Designing a minibinder against a mycobacterial antitermination regulator

The surface this binder covers is the face of a β-sheet, where hydrophobic side chains lie among small polar ones, bordered by helices rich in arginine. It belongs to an antitermination regulator from Mycobacterium arosiense, and the binder is a 71-residue protein with three helices. None of these binders has been made or tested, and all structures and binding effects are computed predictions.

Target sequence: MASRESIGWFRYYFDDQRWEWSEELQRLHGYQPGTVTPTTELVVSHKHPDDRETVAATIEHITQTRGVFSSRHRIVDTAGAVHSVVVIAGQFVDDDGKVIGTHGFYIDLSVGDRTREEAITARLGAITQQRAAIEQVKGMLMVIYDVNEDVAFRVLKSLSQDANIKLRRLAEQIGADLRMAAVAAISDRSAFDHALLSAHLRVTGDP

Starting binder: SIEEIKRAIEQAVRNIAIVRRQLKKNPDDEELRDDLAFLKKILLSLIRKLEEATGSEGNGKYYKEYEKYLQ

Predicted structure:
């Protein structure tokens, strides 16, 4: 097994908004070392378009709250190739103990690391389970409030945004709450029982 | 390099400690639990990289050193 030696590191300095990239990190982005001066605009421009808003929010969060994070996201290098990376980062301090920025590491998960494959699979499994929770709640809302799927999703998304809670987390809690409420509220299930037990008679086409 | 892997491990351990303290204050925070689980998988991956880089695969030396952070 060829284990790549390179883990790329970075530093971000709050006061002058300056970035430092290790040689390995410069290569990961597609540059010859020493030919690039990273800026916030350059850093964001290399993020996969679907990930850019999340990355910007993460940078703001680190600056304002805890100074540590871990995340998975994607880099698009100068040749257009997509790399899945894991980022871990924490506070960077001066000699007096003052927090002056962020120091972190990019760990490339694209090739050659069986433990990375296992970590990606486990993380994807968790994400898939959380997305299943969203779909379950959308179905519940469709039935309870007599709305279509798009409306159900917009309601859930709005509640998530208003409460500043991740959509998947909120869906898990709403699903649990709705199941408990339904036990208390439904006294006559006969129409639901009929629909459930006779639906096979309305299925068309091959089995 | 070996030294960069070790520095990344140190960072992962620091982040785990911080997230654990946050969980102590908010034990039911699912985002913190997911973050902790993710950090543990990252640490495990880094331990494997260190074993490969130092030629110590299979003896479990570094796993034993860091296993308390994986619990």
């Amino acid at each position: 097994m060829a284990s790549r030696e390179s883990i790329g590191w970075f530093r971000y300095y709050f006061d002058d908004q300056r970035w430092e990239w290790s040689e390995e990190l410069q290569r990961l982005h597609g540059y010859q070392p020493g030919t690039v001066t990273p800026t916030t605009e350059l850093v964001v421009s290399h993020k996969h378009p679907d990930d850019r808003e999340t990355v910007a929010a993460t940078i703001e969060h680190i600056t304002q709250t805890r100074g540590v994070f871990s995340s998975r996201h994607r880099i698009v290098d100068t040749a257009g190739a997509v790399h899945s990376v894991v980022v871990i980062a924490g506070q960077f301090v001066d000699d007096d103990g003052k927090v002056i920025g962020t120091h972190g590491f990019y760990i490339d998960l694209s090739v050659g690391d069986r433990t990375r494959e296992e970590a990606i699979t486990a993380r994807l499994g968790a994400i898939t389970q959380q997305r299943a929770a969203i779909e379950q709640v959308k179905g519940m809302l469709m039935v309870i409030y007599d709305v279509n799927e798009d409306v159900a999703f917009r309601v859930l998304k709005s509640l998530s945004q208003d409460a500043n809670i991740k959509l998947r987390r909120l869906a898990e809690q709403i699903g649990a709450d709705l199941r408990m409420a339904a036990v208390a509220a439904i006294s006559d299930r006969s129409a639901f029982d009929h629909a459930l037990l006779s639906a096979h008679l309305r299925v068309t086409g091959d089995p | 390099s070996i030294e960069e892997i070790k520095r990344a491990i140190e960072q992962a351990v620091r982040n785990i400690a911080i997230v654990r303290r946050q969980l102590k204050k908010n034990p039911d925070d699912e985002e913190l639990r997911d973050d902790l689980a993710f950090l543990k998988k990252i640490l495990l991956s880094l331990i494997r990289k260190l074993e490969e880089a130092t030629g110590s695969e299979g003896n479990g030396k570094y796993y034993k050193e860091y296993e308390k952070y994986l619990q």

Each round makes replacements in the working design, the best so far, and is compared with it. In every contact described, the binder residue comes first and its target partners follow.

What does Ser1→Gly + Asn15→Asp do to the starting binder? Predicted affinity decreases sharply, and no reliable pose emerges. Ser1 has no regular partner, whereas Asn15, in helix 1, touches Val68 and hydrogen-bonds to the backbone of Phe69 and Ala89. Aspartate has a similar shape but is charged and cannot donate a hydrogen bond, making it the likelier cause.

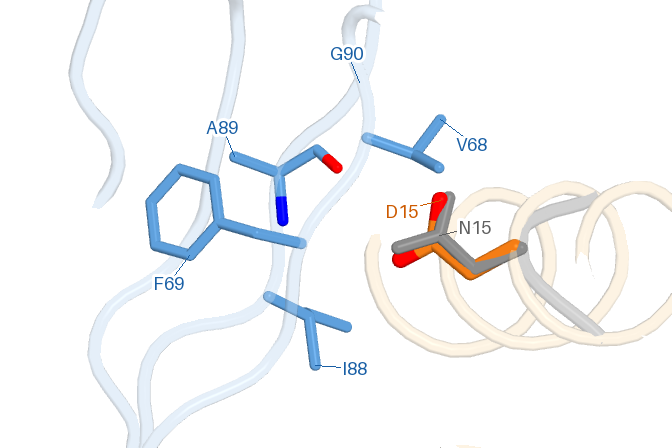
Asn15→Asp is overlaid on the earlier pose near target Val68, Phe69 and Ala89, with the old side chain gray, the new one orange and target residues blue. Here and below, any dashes link polar atoms that lie close in one sampled model; a bond that most other predictions lack is treated as absent in the text.

How does Leu39→Thr + Leu46→Gln fare in helix 2? The calculation strongly disfavors it and cannot place the binder with confidence. Leu39 rests on Ser70 and Leu46 on Ile107. Both replacements are more polar and probably cover the sheet less well, though their effects cannot be separated.

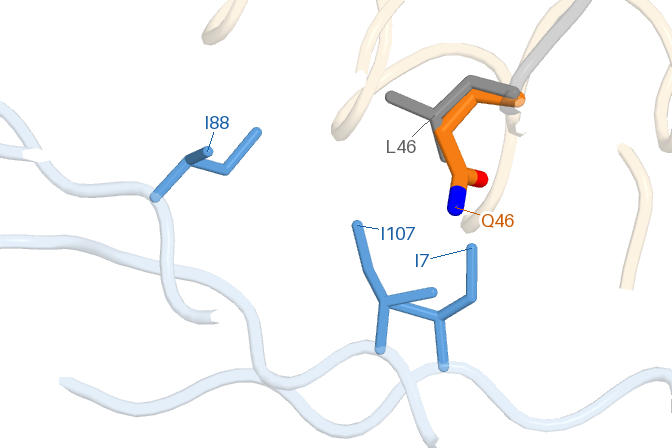
Leu46→Gln is overlaid on the earlier pose beside target Ile7, Ile88 and Ile107.

What about Glu30→Asp + Phe38→Asn, in the same helix? This pair comes out far behind in the prediction, without a dependable pose. Glu30 lies clear of the target, but Phe38 covers Ser70, Ser71, Arg72 and Val86. A small polar amide plausibly makes a poor substitute for that nonpolar surface.

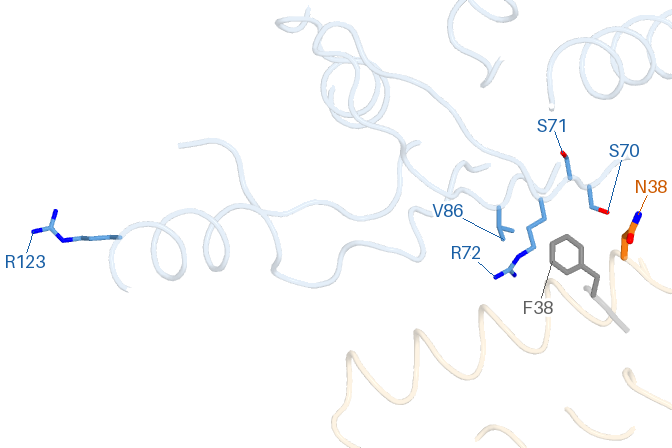
Phe38→Asn is shown with target Ser70, Ser71, Arg72 and Val86.

What follows from Phe38→Tyr + Ser56→Thr? It is predicted to be severely damaging, and the pose is again uncertain. Ser56 sits in a loop with no lasting target contact. Tyrosine adds only a hydroxyl to Phe38, so the site around Ser70 and Val86 may accept neither extra bulk nor polarity. The starting binder remains the working design.

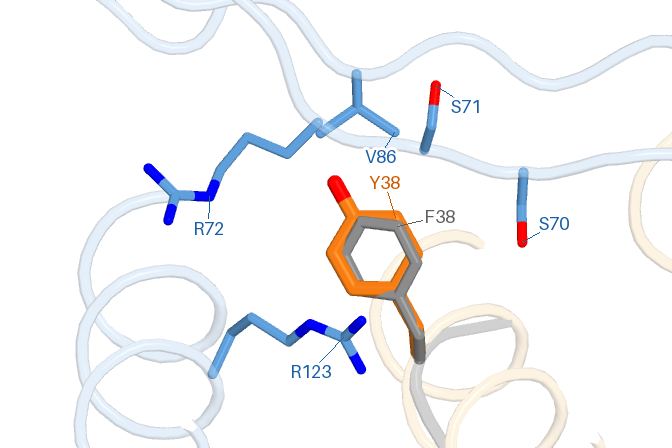
Phe38→Tyr is overlaid on the earlier pose near target Ser70, Arg72 and Val86.

How does Glu4→Leu + Phe38→Leu + Tyr63→Phe + Lys64→Asp compare? Predicted affinity increases, and all four replacements enter the working design. In helix 1, Glu4 touched Trp9 but lay near the like-charged Glu24; Leu4 removes that apparent repulsion and nestles against Ile7, Trp9 and Phe105. Leu38 stays nonpolar, though it keeps only Ser71 as a partner. In helix 3, two previously idle positions reach the target: Phe63 meets Arg123 and Ile127, and Asp64 forms a salt bridge with Lys166. No single replacement can be given the credit.

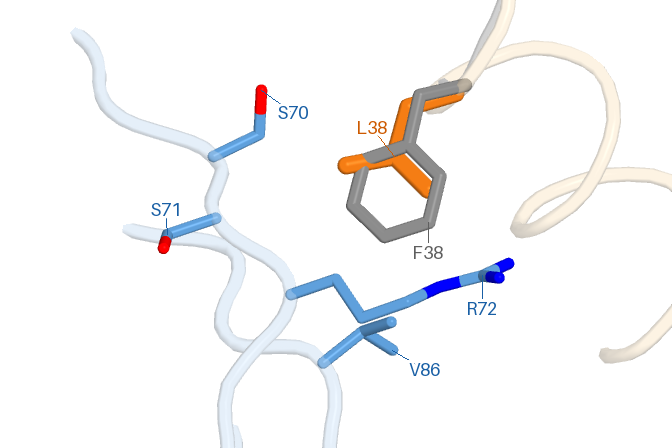
Phe38→Leu is shown near target Ser70, Ser71, Arg72 and Val86, with the earlier binder superimposed on the variant's pose.

What is the effect of Asn15→Asp + Phe63→Tyr? The prediction is strongly deleterious, with no trustworthy pose. Tyrosine puts a hydroxyl back on the ring that meets Arg123 and Ile127. Asp15 has now accompanied a loss of the pose in two different settings, which strengthens the inference that the backbone of Phe69 and Ala89 needs a neutral amide partner.

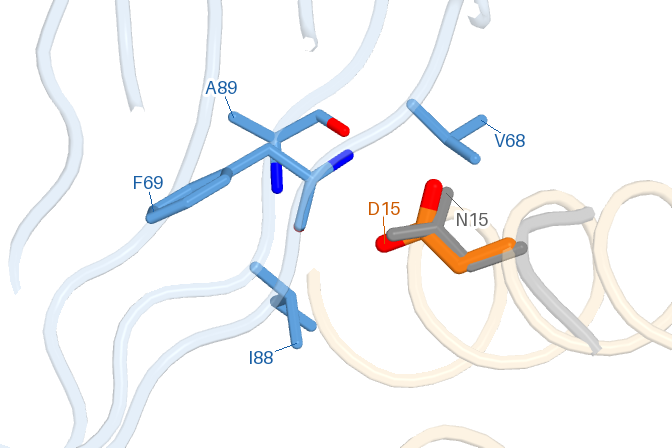
Asn15→Asp is overlaid on the earlier pose beside target Val68, Phe69, Ile88 and Ala89.

Where does Asn15→Phe + Gln22→Trp, in helix 1, leave the binder? It falls far behind in the prediction. Phe15 spreads across the sheet from Val68 to Phe105, and Trp22 reaches Val68, which Gln22 did not. Yet the backbone hydrogen bonds vanish, and Ile5, Arg7 and Gln11 lose their respective contacts with Ile7, Phe105 and Ile88. Added hydrophobic contact, even with small gains along helix 2, apparently cannot make up for this.

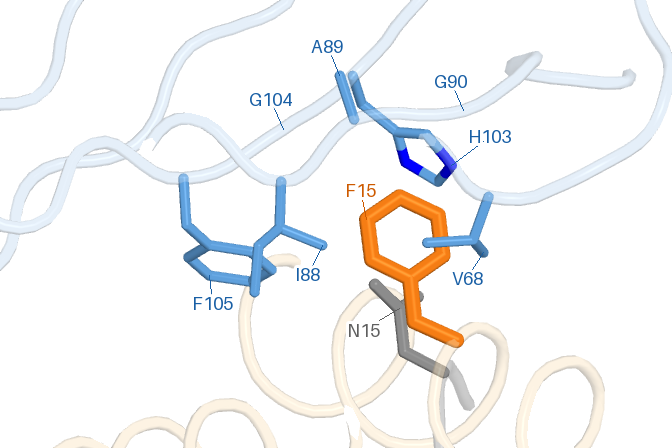
Asn15→Phe is shown with target Val68, Ile88, Ala89, His103 and Phe105.

What comes of Ala12→Leu + Ile18→Pro + Leu38→Phe + Glu67→Arg? The calculation disfavors the set. Leu12 meets Ile88 more fully than alanine did, but Pro18 loses Val68 and may distort helix 1, since proline lacks a backbone NH. Phe38 exchanges Ser71 for Arg72 and Val86, and position 67 stays out of contact. Leu39 and Ile42 also lose sheet contacts and the Asp64 salt bridge breaks, so the cause may be shared.

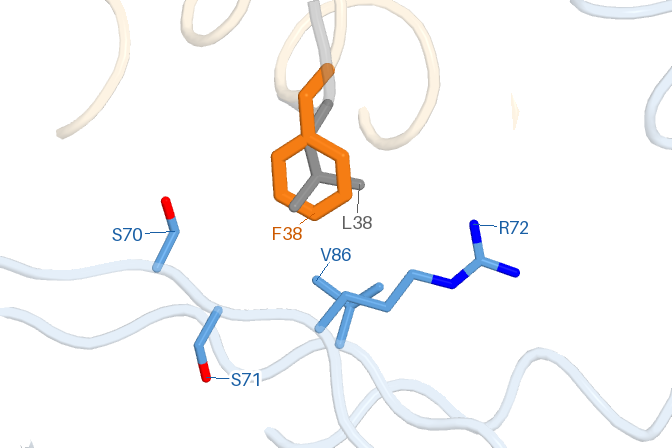
Leu38→Phe is shown with target Ser70, Ser71, Arg72 and Val86.

How is Leu4→Phe + Leu32→Glu + Lys41→Val + Phe63→Lys judged? Predicted affinity drops steeply. Phe4 keeps leucine's partners and adds Gly8, but nearby Ile5 and Arg7 lose their contacts and Asn15 loses its bond to Phe69, suggesting that the larger ring shifts helix 1. Lys63 leaves Arg123 and Ile127, perhaps repelled by the arginine. Position 32 remains away from the target, and Val41 touches Ile120 as lysine did.

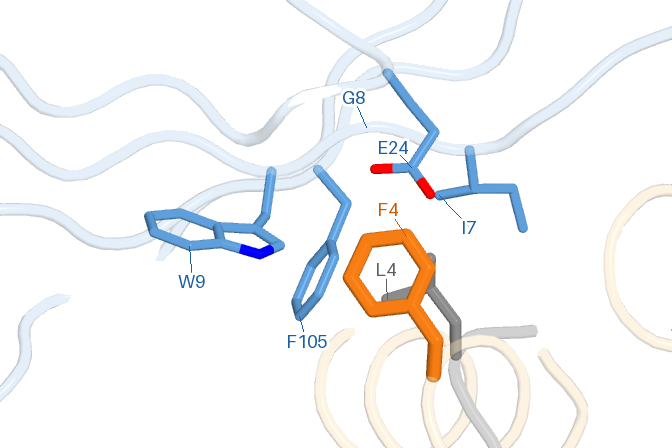
Leu4→Phe is shown with target Ile7, Gly8, Trp9 and Phe105.

What happens with Ala8→Val + Ala12→Lys + Asn15→Arg + Leu46→Val? The combination is predicted to be highly damaging and yields no convincing pose. Ala8 lies against Phe105 and Ala12 grazes Ile88, so larger side chains may crowd the sheet. Arginine is probably too long to reproduce the backbone bonds of Asn15, and valine may fall short of Ile107. Any of these could contribute.

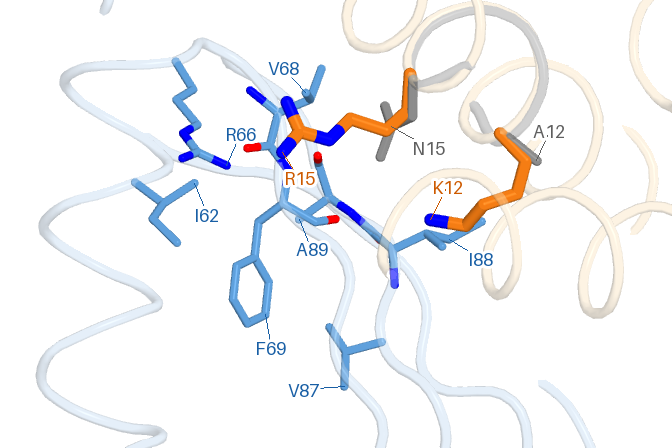
Asn15→Arg and Ala12→Lys are overlaid on the earlier pose near target Val68, Phe69, Ile88 and Ala89.

And Ala8→Glu + Asp64→Ser? This is heavily disfavored by the calculation, which finds no secure placement. Glutamate would press a bulky, charged group against Phe105, while serine cannot keep the salt bridge to Lys166. Burying a charge is probably costlier, though this pair alone cannot show it.

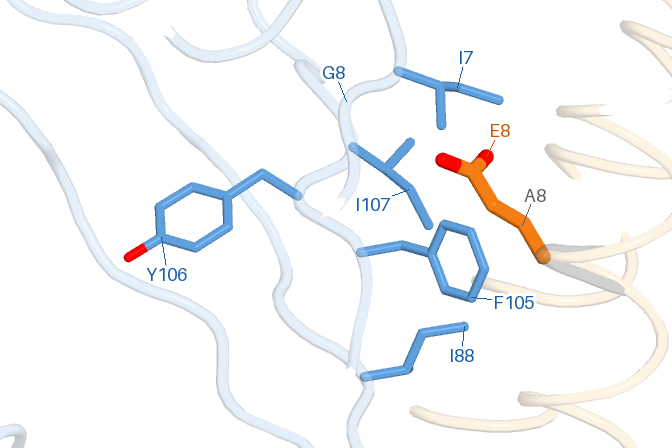
Ala8→Glu is overlaid on the earlier pose beside target Ile7, Ile88, Phe105 and Ile107.

What does the prediction make of Ile18→Glu + Ile42→Thr? The pair comes out ahead and joins the working design. Glu18 still touches Val68, presumably through its nonpolar stem. Ile42 leaned on Val86 and Ile88, whereas the smaller Thr42 only brushes Val86 and Ile107, and Leu38 now reaches Val86. Helix 2 may settle more comfortably, but the contacts do not clearly explain the gain.

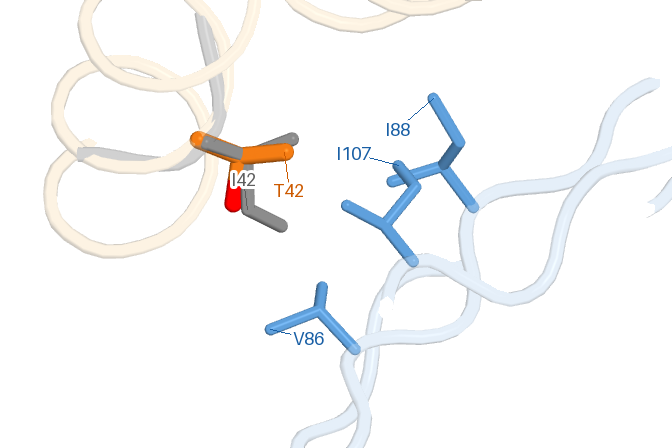
Ile42→Thr is shown with target Val86, Ile88 and Ile107.

How does Asp35→Asn + Leu44→Tyr perform in helix 2? It is predicted to be roughly neutral and is not kept. Either residue at 35 just skims Ser70, and Tyr44 lies on Ile120, Arg123 and Leu124 as leucine does, so this target helix seems to have room for a ring. Asn15 and Lys49 gain hydrogen bonds to Ser70 and Ser6 respectively, perhaps offsetting the contacts that Phe63 loses.

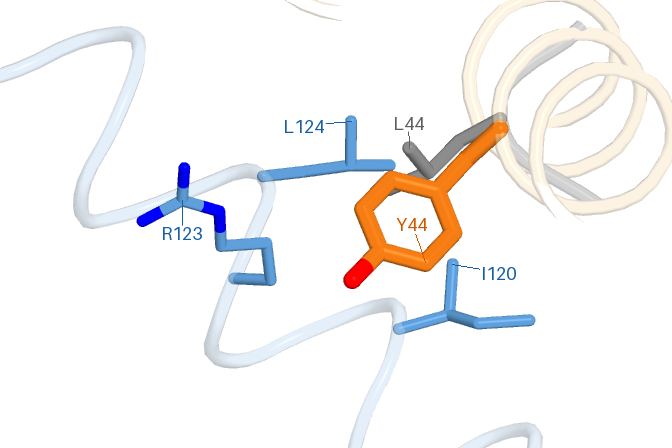
Leu44→Tyr is shown with target Ile120, Arg123 and Leu124.

What results from Gln11→Val + Asn15→Met + Phe63→Asp + Glu67→Gln? Predicted affinity decreases greatly. Val11 still touches Ile88 and Phe105 but cannot make glutamine's hydrogen bond to His103, and Met15 touches Ile88 and Ala89 without bonding to the backbone. Asp63 gives up Ile127 for a salt bridge to Arg123, while Gln67 forfeits the bridge that Glu67 now makes to Arg168. The lost polar interactions probably outweigh the new one.

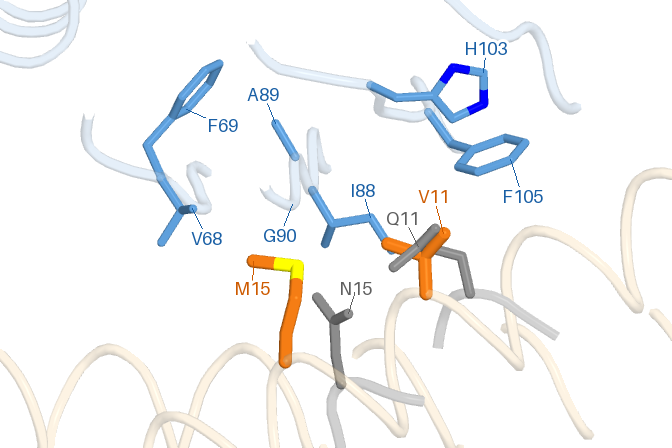
Asn15→Met and Gln11→Val are shown with target Phe69, Ile88, Ala89, His103 and Phe105.

How does Arg21→Lys + Leu38→Phe + Ser45→Glu + Phe63→Tyr measure up? It comes out behind in the prediction. Position 21 stays off the target, and Glu45 gains a salt bridge to Arg116 where serine made only glancing contacts. However, Phe38 retains Arg72 and Val86 while losing Ser70 and Ser71, Tyr63 keeps only Ile127, and Asp64 separates from Lys166. As before, leucine seems the better fit at 38, although it is never compared in isolation.

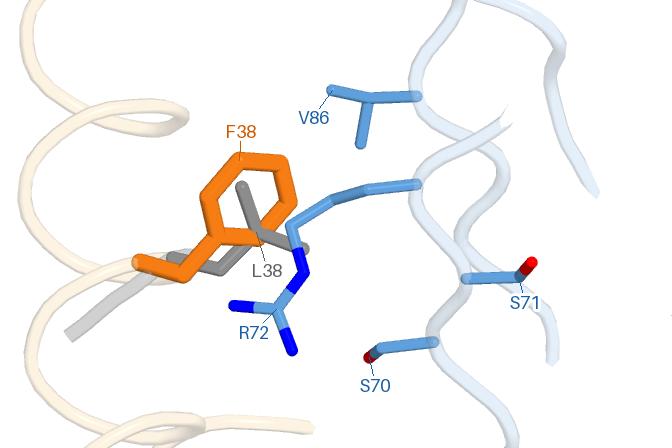
Leu38→Phe is shown beside target Ser70, Ser71, Arg72 and Val86.

What do the charge reversals Arg7→Glu + Asp64→Lys produce? They are predicted to be tolerated, with little net change, and the working design stands. Glu7 lies along Phe105 as arginine did, suggesting that the stem matters more than the charge. Lys64 loses the salt bridges to Lys166 and Arg168, while Lys41 picks up Glu117. Those bridges therefore look dispensable, which points to Glu8 as the problem in the earlier pairing with Ser64.

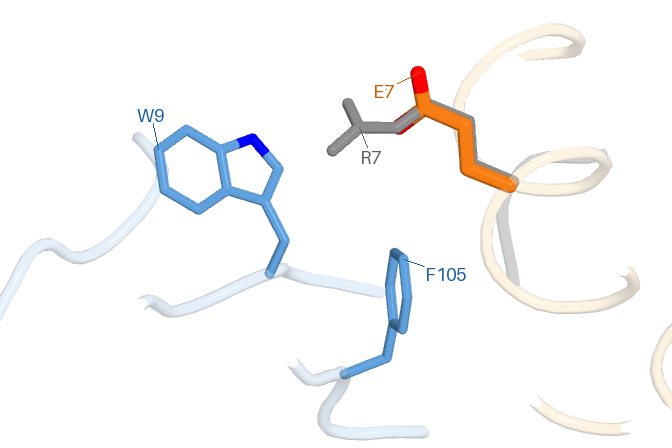
Arg7→Glu is shown with target Trp9 and Phe105.

What is the outcome of Glu18→Asp + Glu52→Met + Phe63→Leu + Leu70→Tyr? The set is predicted to be deleterious and is left aside. Asp18 keeps Val68 and Tyr70 keeps Ile127, but Met52 cannot maintain glutamate's salt bridge to Arg116, and Leu63 no longer reaches Arg123 or Ile127. Weaker attachment to the target's helices is a plausible explanation.

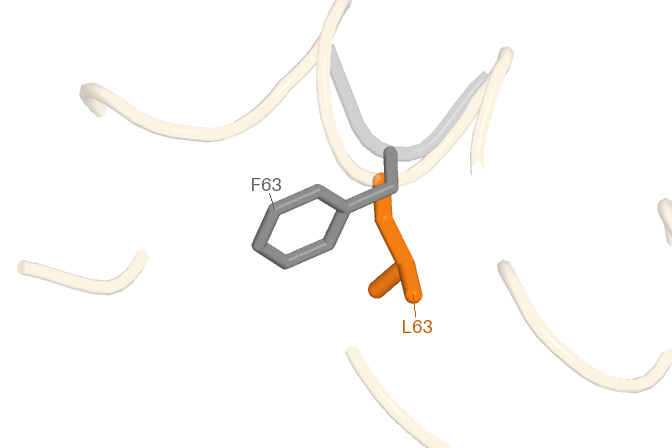
Phe63→Leu is shown with the earlier binder superimposed on the variant's pose and no target residue near enough to draw.

The best design overall carries Glu4→Leu + Ile18→Glu + Phe38→Leu + Ile42→Thr + Tyr63→Phe + Lys64→Asp. It comes out far ahead of the starting binder in the prediction, with a confidently modelled interface.

Final binder: SIELIKRAIEQAVRNIAEVRRQLKKNPDDEELRDDLALLKKTLLSLIRKLEEATGSEGNGKYFDEYEKYLQ

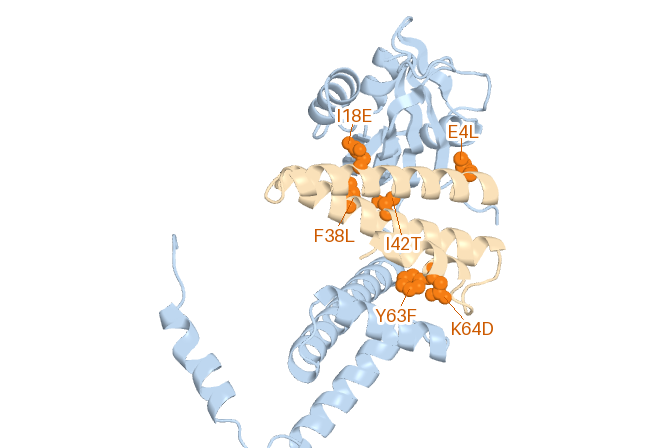
The whole final complex is shown with the target pale blue, the binder pale orange and side chains that differ from the start as orange spheres.

Because replacements always come in groups, preferences at single positions are inferences. On the target's sheet, the predictions most consistently favor asparagine at binder position 15, bonding to the backbone of Phe69 and Ala89, with Gln11 nearby bonding to His103. They favor leucine at binder position 4 against Ile7, Trp9 and Phe105, a small alanine at 8, and leucines at 38, 39 and 46 over the stretch from Ser70 to Ile107. Polar glutamate at 18 and threonine at 42 are favored as a pair.

Against the target's helices, the predictions favor phenylalanine at binder position 63 near Arg123 and Ile127, and accept leucine or tyrosine at 44. Acidic binder residues at 52, 64 and 67 complement the target's Arg116, Lys166 and Arg168, although the charge at 64 appears optional. What the calculation suggests avoiding is any substitute for Asn15, bulk or charge at 8, proline at 18, a polar or aromatic residue at 38, and smaller or more polar replacements for Leu46.